Scientist: How does a nanobody grip a surface that offers both greasy helix side chains and a strand with backbone groups open to hydrogen bonding? The target is a poly(rC) binding protein-like protein from Bilateria.

Its sequence is: MPVTLKLIVPASQCGSLIGKGGSKIKEIREITGASIQVASEMLPNSTERAVTLSGSADSITKSIYQICCVMLERRKIN

The starting nanobody, numbered sequentially along the chain, is: QVQLVETGGGLVQAGGSLRLSCAASGNISGIILMGWFRQAPGKQRELVAAIMSGGTRIYADSVKGRFTISRDNTKGSVYLQMNSLKPEDTAVYYCAALRPLNPFSGEWYWGRGTQVTVSS

This is the structural model for those sequences.
Amino acid sequence: MPVTLKLIVPASQCGSLIGKGGSKIKEIREITGASIQVASEMLPNSTERAVTLSGSADSITKSIYQICCVMLERRKIN
Amino acid sequence: QVQLVETGGGLVQAGGSLRLSCAASGNISGIILMGWFRQAPGKQRELVAAIMSGGTRIYADSVKGRFTISRDNTKGSVYLQMNSLKPEDTAVYYCAALRPLNPFSGEWYWGRGTQVTVSS
């Protein structure tokens, strides 16, 4: 049975997660087999956006790893 | 290897608070994420909250605003402050740690879990 997990993520990290022309998020979907949707708008009165993951527990776990790797790289930007 | 030990679980009334602690030991170099997962009876294990080595925090939507994850880098300990608890938060809570293996995958380490029961 597929699992759906909705995460609340800083909007500043979402650009890196999507990548130039959607290239990073497309890669993550291919590697993990997970459905990944990044909300186009921030939450009301917030600087955060929702990231929704769907798939098997294994696919979601793999997605978290990929997301973590992206966010660590983004942290190095001045 | 990494050993993770959870403490702080228990029985609490709805609206109450608990603080979970996770002590990490062994070879903790290279850990890029520590956090908490939970599993209720008949449900799959789900992410609750995580903190990355760079300090970025992630929360499941269901707990955002009620739970706060924090880390003591000197001790290698991670904490989950759980406020405004609801019966739906009842689950076994597992501490987890993630170390990279290659560009595509990481190795997950899991604690044995601590039971949190929220009664109405």

Colleague: It needs nonpolar side chains of the proper shape and a well-aligned backbone. At the start, the binder's CDR1 and CDR3 lie against the target's helix around Y65 and C68, while CDR2 and nearby framework pair with its strand at K6 and I8. Every structure and binding effect here comes from a prediction model's assessment of the interface, with nothing measured.

Scientist: The binder's L98, in CDR3, rests against the target's Y65. What does L98F do?

Colleague: It scores below the parent, the best design so far. The model cannot place the binder reliably, so there are no contacts to read. Perhaps a rigid ring fits less easily here than leucine.

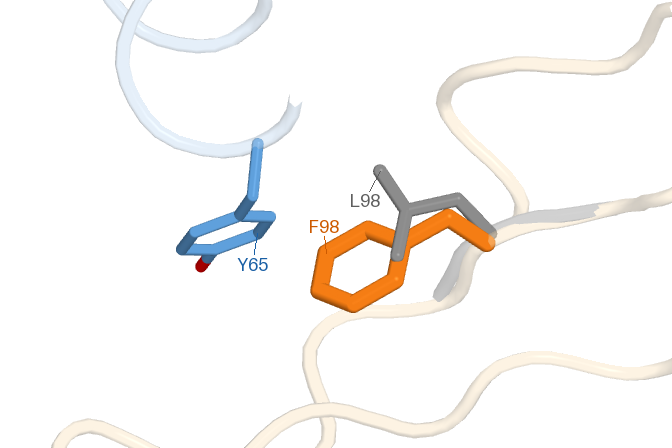
L98F laid onto the parent's pose near Y65, with the old side chain gray, the new one orange and target residues blue. These views use one predicted model apiece and draw its polar contacts as dashes; a bond that most other predictions lack is treated as absent in the text.

Scientist: What about L101W, S105M and W108Y in CDR3? L101 grazes the target's Y65, the S105 backbone hydrogen-bonds to it, and W108 contacts T61 and I64.

Colleague: The calculation disfavors that design. Its pose is uncertain, and no single swap can be blamed.

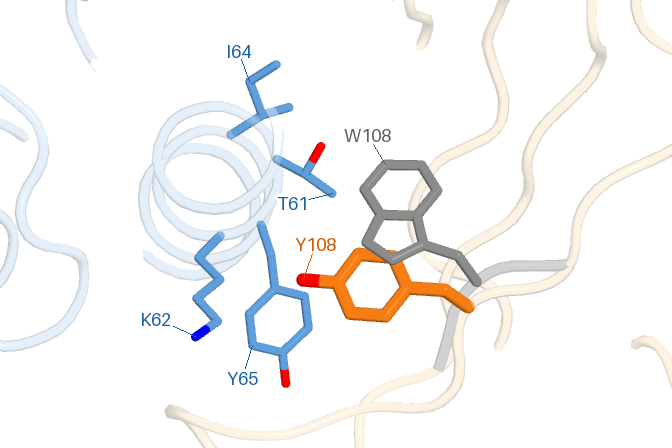
W108Y with target residues T61, K62, I64 and Y65.

Scientist: P100 in the same loop also leans on the target's Y65. And P100L?

Colleague: A predicted loss, again without a dependable pose. Proline restrains a loop's backbone, but no contacts are available to show whether that matters here.

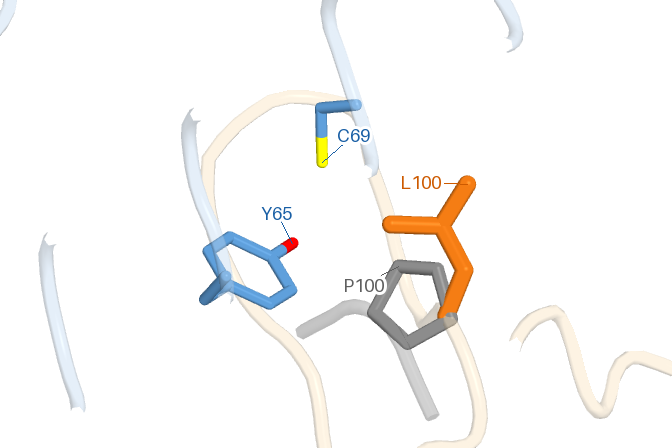
P100L with target residues Y65 and C69.

Scientist: In CDR1, L33 touches the target's C68. How does L33M fare?

Colleague: It is predicted to bind far better and becomes the parent. M33 keeps the C68 contact and the binder's L98 gains one, while its I32 leaves Y65. Flexible, unbranched methionine probably settles more easily against the helix.

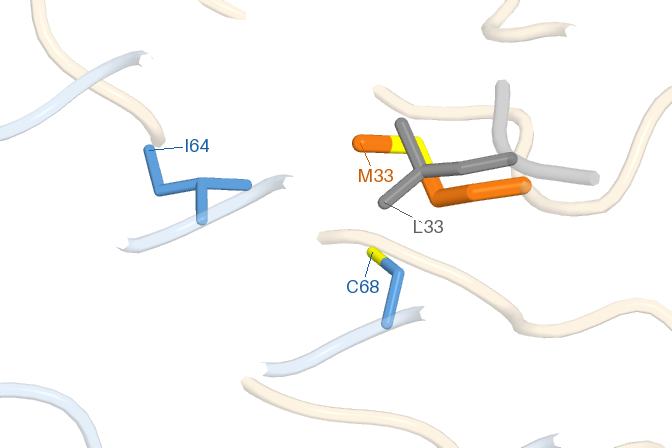
L33M with target residues I64 and C68.

Scientist: Take T56V and I58V in CDR2, with L98I. T56 touches the target's P10 and hydrogen-bonds to Q13, I58 meets V9 and M71, and L98 meets Y65 and C68.

Colleague: That scores below the parent. V56 touches P10 and Q13 but has no hydroxyl for the hydrogen bond. V58 trades V9 for L7, and I98 loses C68. Any of these could contribute.

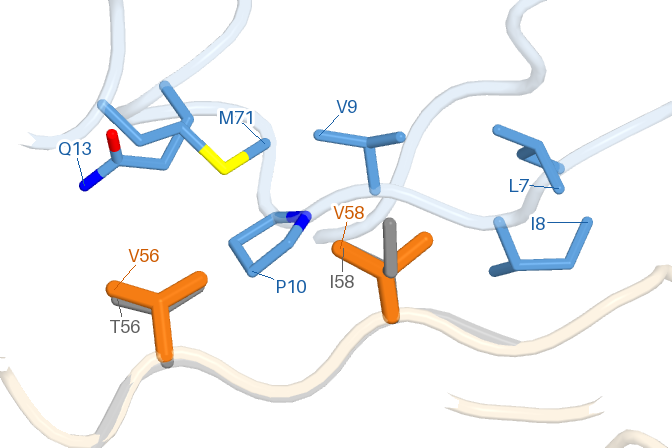
I58V and T56V with target residues L7, V9, P10, Q13 and M71.

Scientist: Suppose T56H comes with Y59M and P103L. T56 has those same contacts, Y59 pairs backbones with the target's I8, and the P103 backbone bonds to Q66.

Colleague: A large predicted loss. Both backbone bonds survive, and H56 still bonds to Q13 but leaves P10. Keeping hydrogen bonds is evidently not enough, though the swaps cannot be separated.

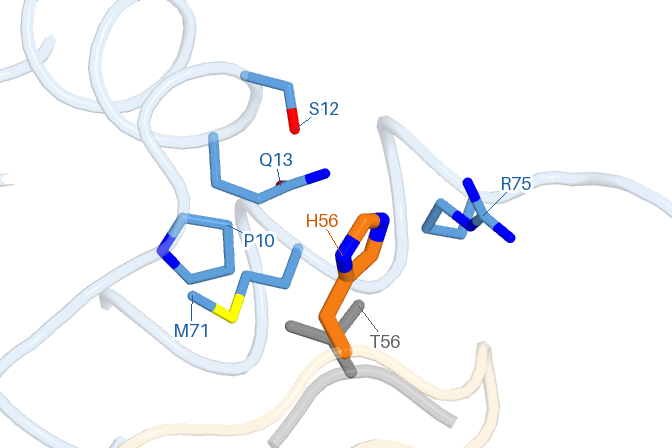
T56H with target residues P10, Q13, M71 and R75.

Scientist: M52 in CDR2 lies against the target's C68 and M71. What comes of M52I?

Colleague: It scores about level, so the parent stays. I52 adds L72 and the binder's I32 regains Y65, but I32 and L98 both lose C68. The changes may cancel.

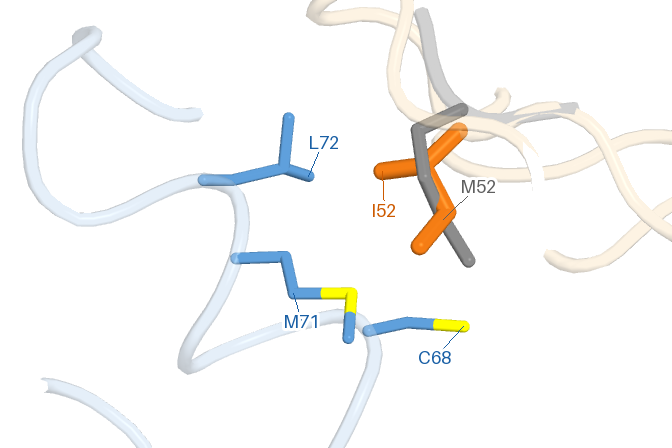
M52I with target residues C68, M71 and L72.

Scientist: And M52I combined with P100K and F104L? In CDR3, P100 touches the target's Y65 and F104 its I31.

Colleague: The calculation favors this design, and all three swaps carry forward. I52 again reaches L72, K100 spans Y65 and C69, and L104 keeps I31. Since M52I alone makes little difference, the gain probably involves the CDR3 swaps or the combination.

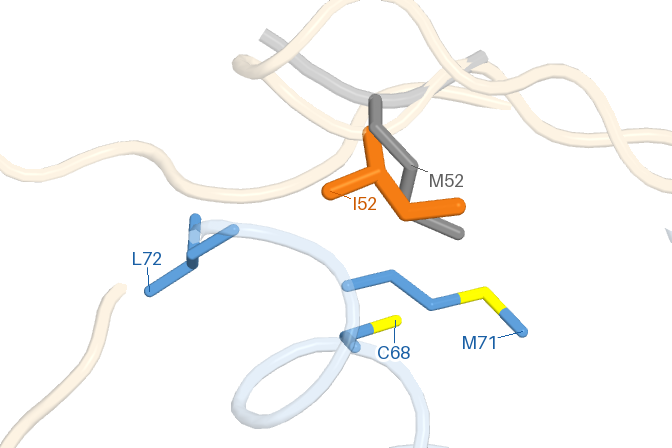
M52I, as part of the triple swap, with target residues C68, M71 and L72.

Scientist: What about P103T, where the proline's backbone bonds to the target's Q66?

Colleague: The score is essentially unchanged, and the parent stays. T103 only brushes Y65. The binder's L101 and L104 gain backbone bonds to the helix as N102 and S105 lose theirs, so the loop seems able to redistribute them.

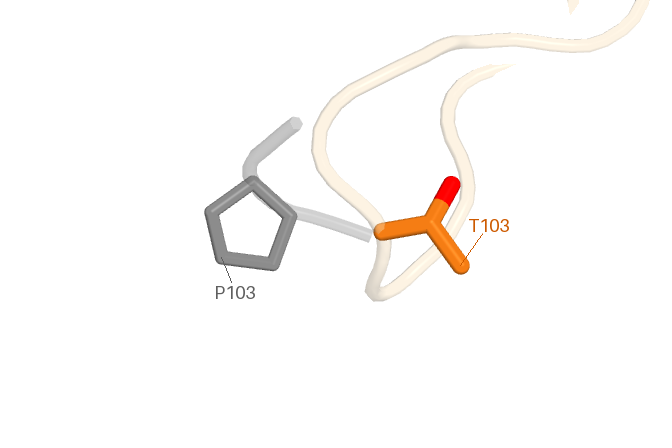
P103T with the old binder laid onto the new pose and no target residue near enough to draw.

Scientist: How does T56Y do alone, given threonine's contact with the target's P10 and bond to Q13?

Colleague: It is predicted to bind far worse. Y56 keeps the Q13 bond and reaches M71 but loses P10, while the binder's I52 leaves L72 and its I58 moves off V9. The bulky ring likely displaces CDR2.

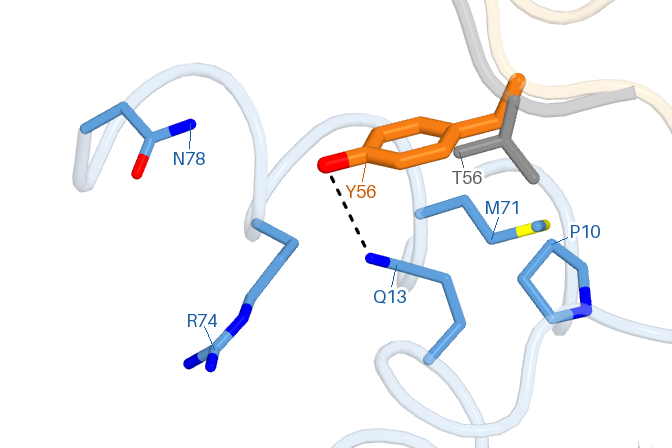
T56Y with target residues P10, Q13 and M71.

Scientist: Consider I58R, R99K and P103I. I58 contacts the target's V9, R99 in CDR3 skims Y65, and the P103 backbone bonds to Q66.

Colleague: That is strongly disfavored, with no trustworthy pose. Putting a charge among nonpolar side chains at 58 is a plausible cause, but it is not isolated.

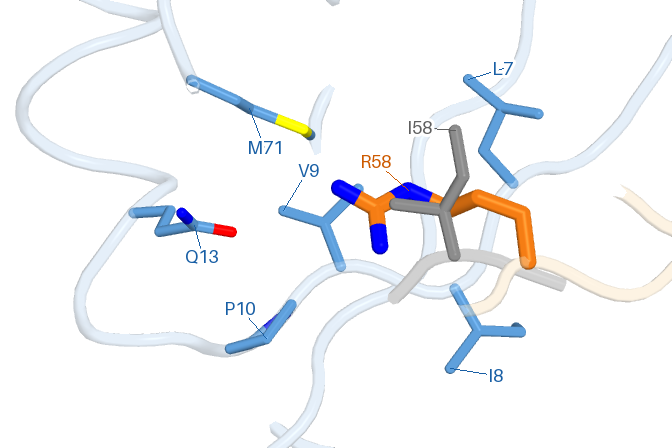
I58R with target residues L7, V9, P10 and M71.

Scientist: What of G30Y, K100P and W108Y? G30 in CDR1 has no steady contact, K100 touches the target's Y65 and C69, and W108 its T61 and I64.

Colleague: A predicted gain, making this the parent. Y30 finds no steady partner, P100 keeps Y65, and Y108 hardly reaches I64. The pose shifts: the binder's M33 picks up I64 as its F37 and L47 leave it, L47 meets L5, and T56 meets L7. That reseating may explain the gain, but no one swap earns the credit.

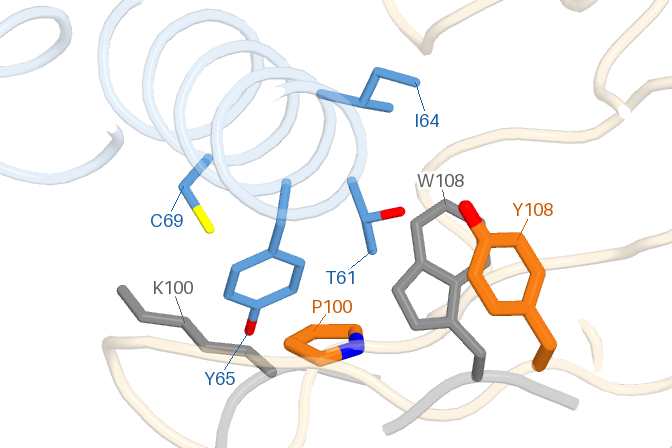
K100P and W108Y with target residues T61, I64, Y65 and C69.

Scientist: Then I52M, G54D and R99D? I52 sits against the target's C68 and M71, G54 in CDR2 is just within reach of P10 and Q13, and R99 skims Y65.

Colleague: That scores far below the parent. The pose moves, M52 and D54 both contact L72, and the binder's M33 loses I64. A carboxylate beside leucine could be costly, although the charge reversal at 99 may matter too.

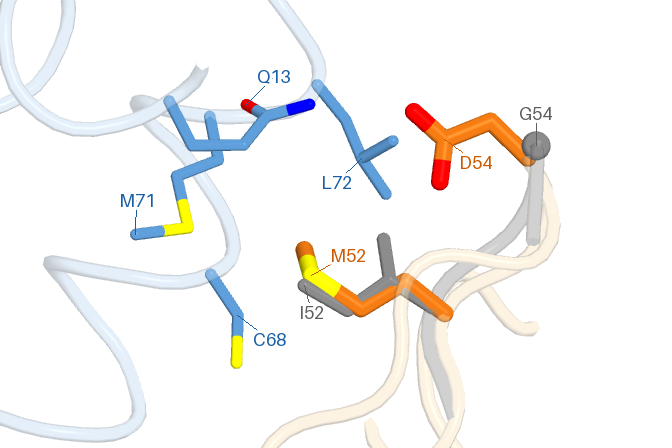
I52M and G54D near target residues Q13, C68, M71 and L72, with the old binder laid onto the new pose.

Scientist: L104 now only brushes the target's I31, Y65 and Q66. What does L104F do?

Colleague: The calculation rates it about the same, and leucine stays. F104 lightly touches Y65 and Q66, suggesting this side chain carries little of the interface.

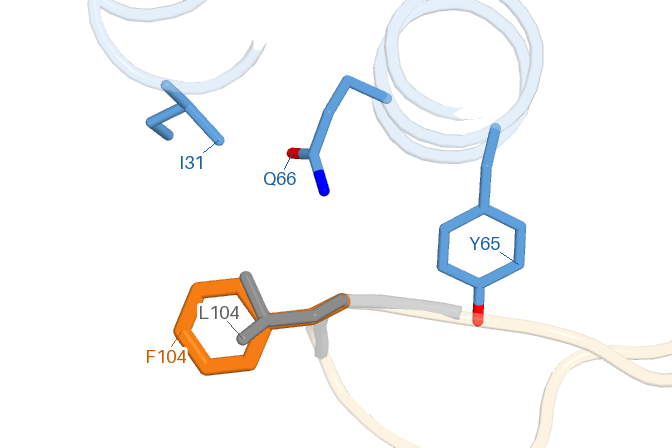
L104F with target residues I31, Y65 and Q66.

Scientist: And I52M and G54D with R57K? Positions 52 and 54 start as before. R57 in CDR2 lies against the target's I8, pairs with its backbone and forms a salt bridge with E48.

Colleague: The predicted loss is large. The pose shifts, and K57 loses all those contacts despite keeping the charge. D54 again meets L72. Both designs pairing I52M with G54D fall sharply, and methionine at 52 scores level with isoleucine in an earlier parent, so aspartate is the likelier shared problem.

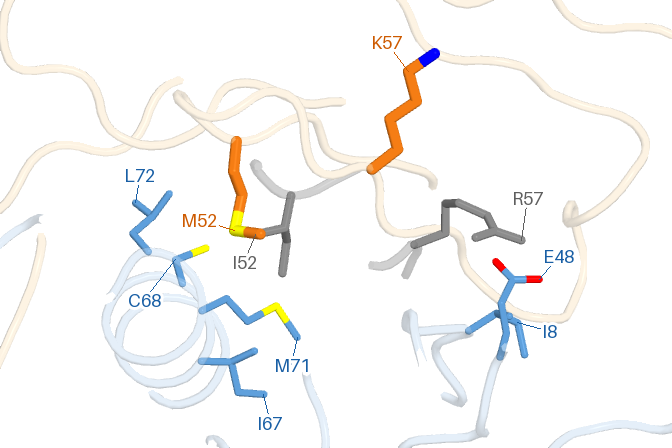
I52M and R57K with target residues I8, E48, C68, M71 and L72.

Scientist: What about R57M, P100A and L104F? R57 holds the target's I8 and E48, P100 touches Y65, and L104 grazes I31, Y65 and Q66.

Colleague: It is predicted to bind far worse, and the pose is unresolved. L104F alone changes little, which points toward the other swaps. Methionine cannot form the salt bridge, and alanine may loosen the loop.

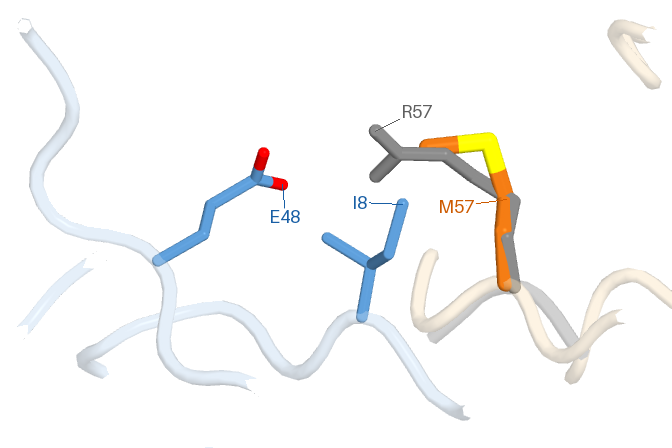
R57M laid onto the parent's pose near target residues I8 and E48.

Scientist: So which design comes out best?

Colleague: The one carrying G30Y, L33M, M52I, F104L and W108Y, with proline restored at 100. It scores far above the start, with a confidently predicted interface.

Its sequence is: QVQLVETGGGLVQAGGSLRLSCAASGNISYIIMMGWFRQAPGKQRELVAAIISGGTRIYADSVKGRFTISRDNTKGSVYLQMNSLKPEDTAVYYCAALRPLNPLSGEYYWGRGTQVTVSS

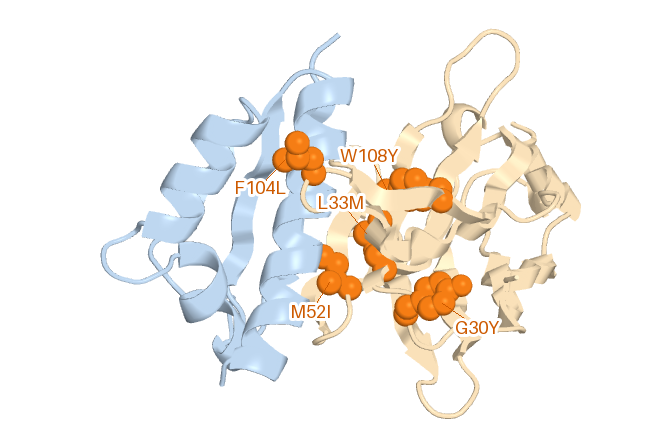
The final complex, with the target pale blue, the binder pale orange and side chains that differ from the start as orange spheres.

Scientist: What does this target want from a binder?

Colleague: The predictions favor nonpolar cover for its helix. The binder's I32, M33 and I52 meet I64, Y65, C68 and M71, and methionine at 33 is the clearest single gain. L98 and P100 rest on Y65, while the CDR3 backbone bonds to Y65 and Q66.

Along the target's strand, they favor backbone pairing from the binder's R57, Y59 and D61 to I8, K6 and T4. Salt bridges join R57 to the target's E48 and D61 to its K6, while compact T56 and nonpolar I58 cover L7.

The binder tolerates threonine at 103, phenylalanine at 104 and either methionine or isoleucine at 52. The predictions argue against tyrosine at 56, phenylalanine at 98 and leucine at 100. Less certainly, since these come only in combinations, they discourage aspartate at 54, arginine at 58 and replacing R57.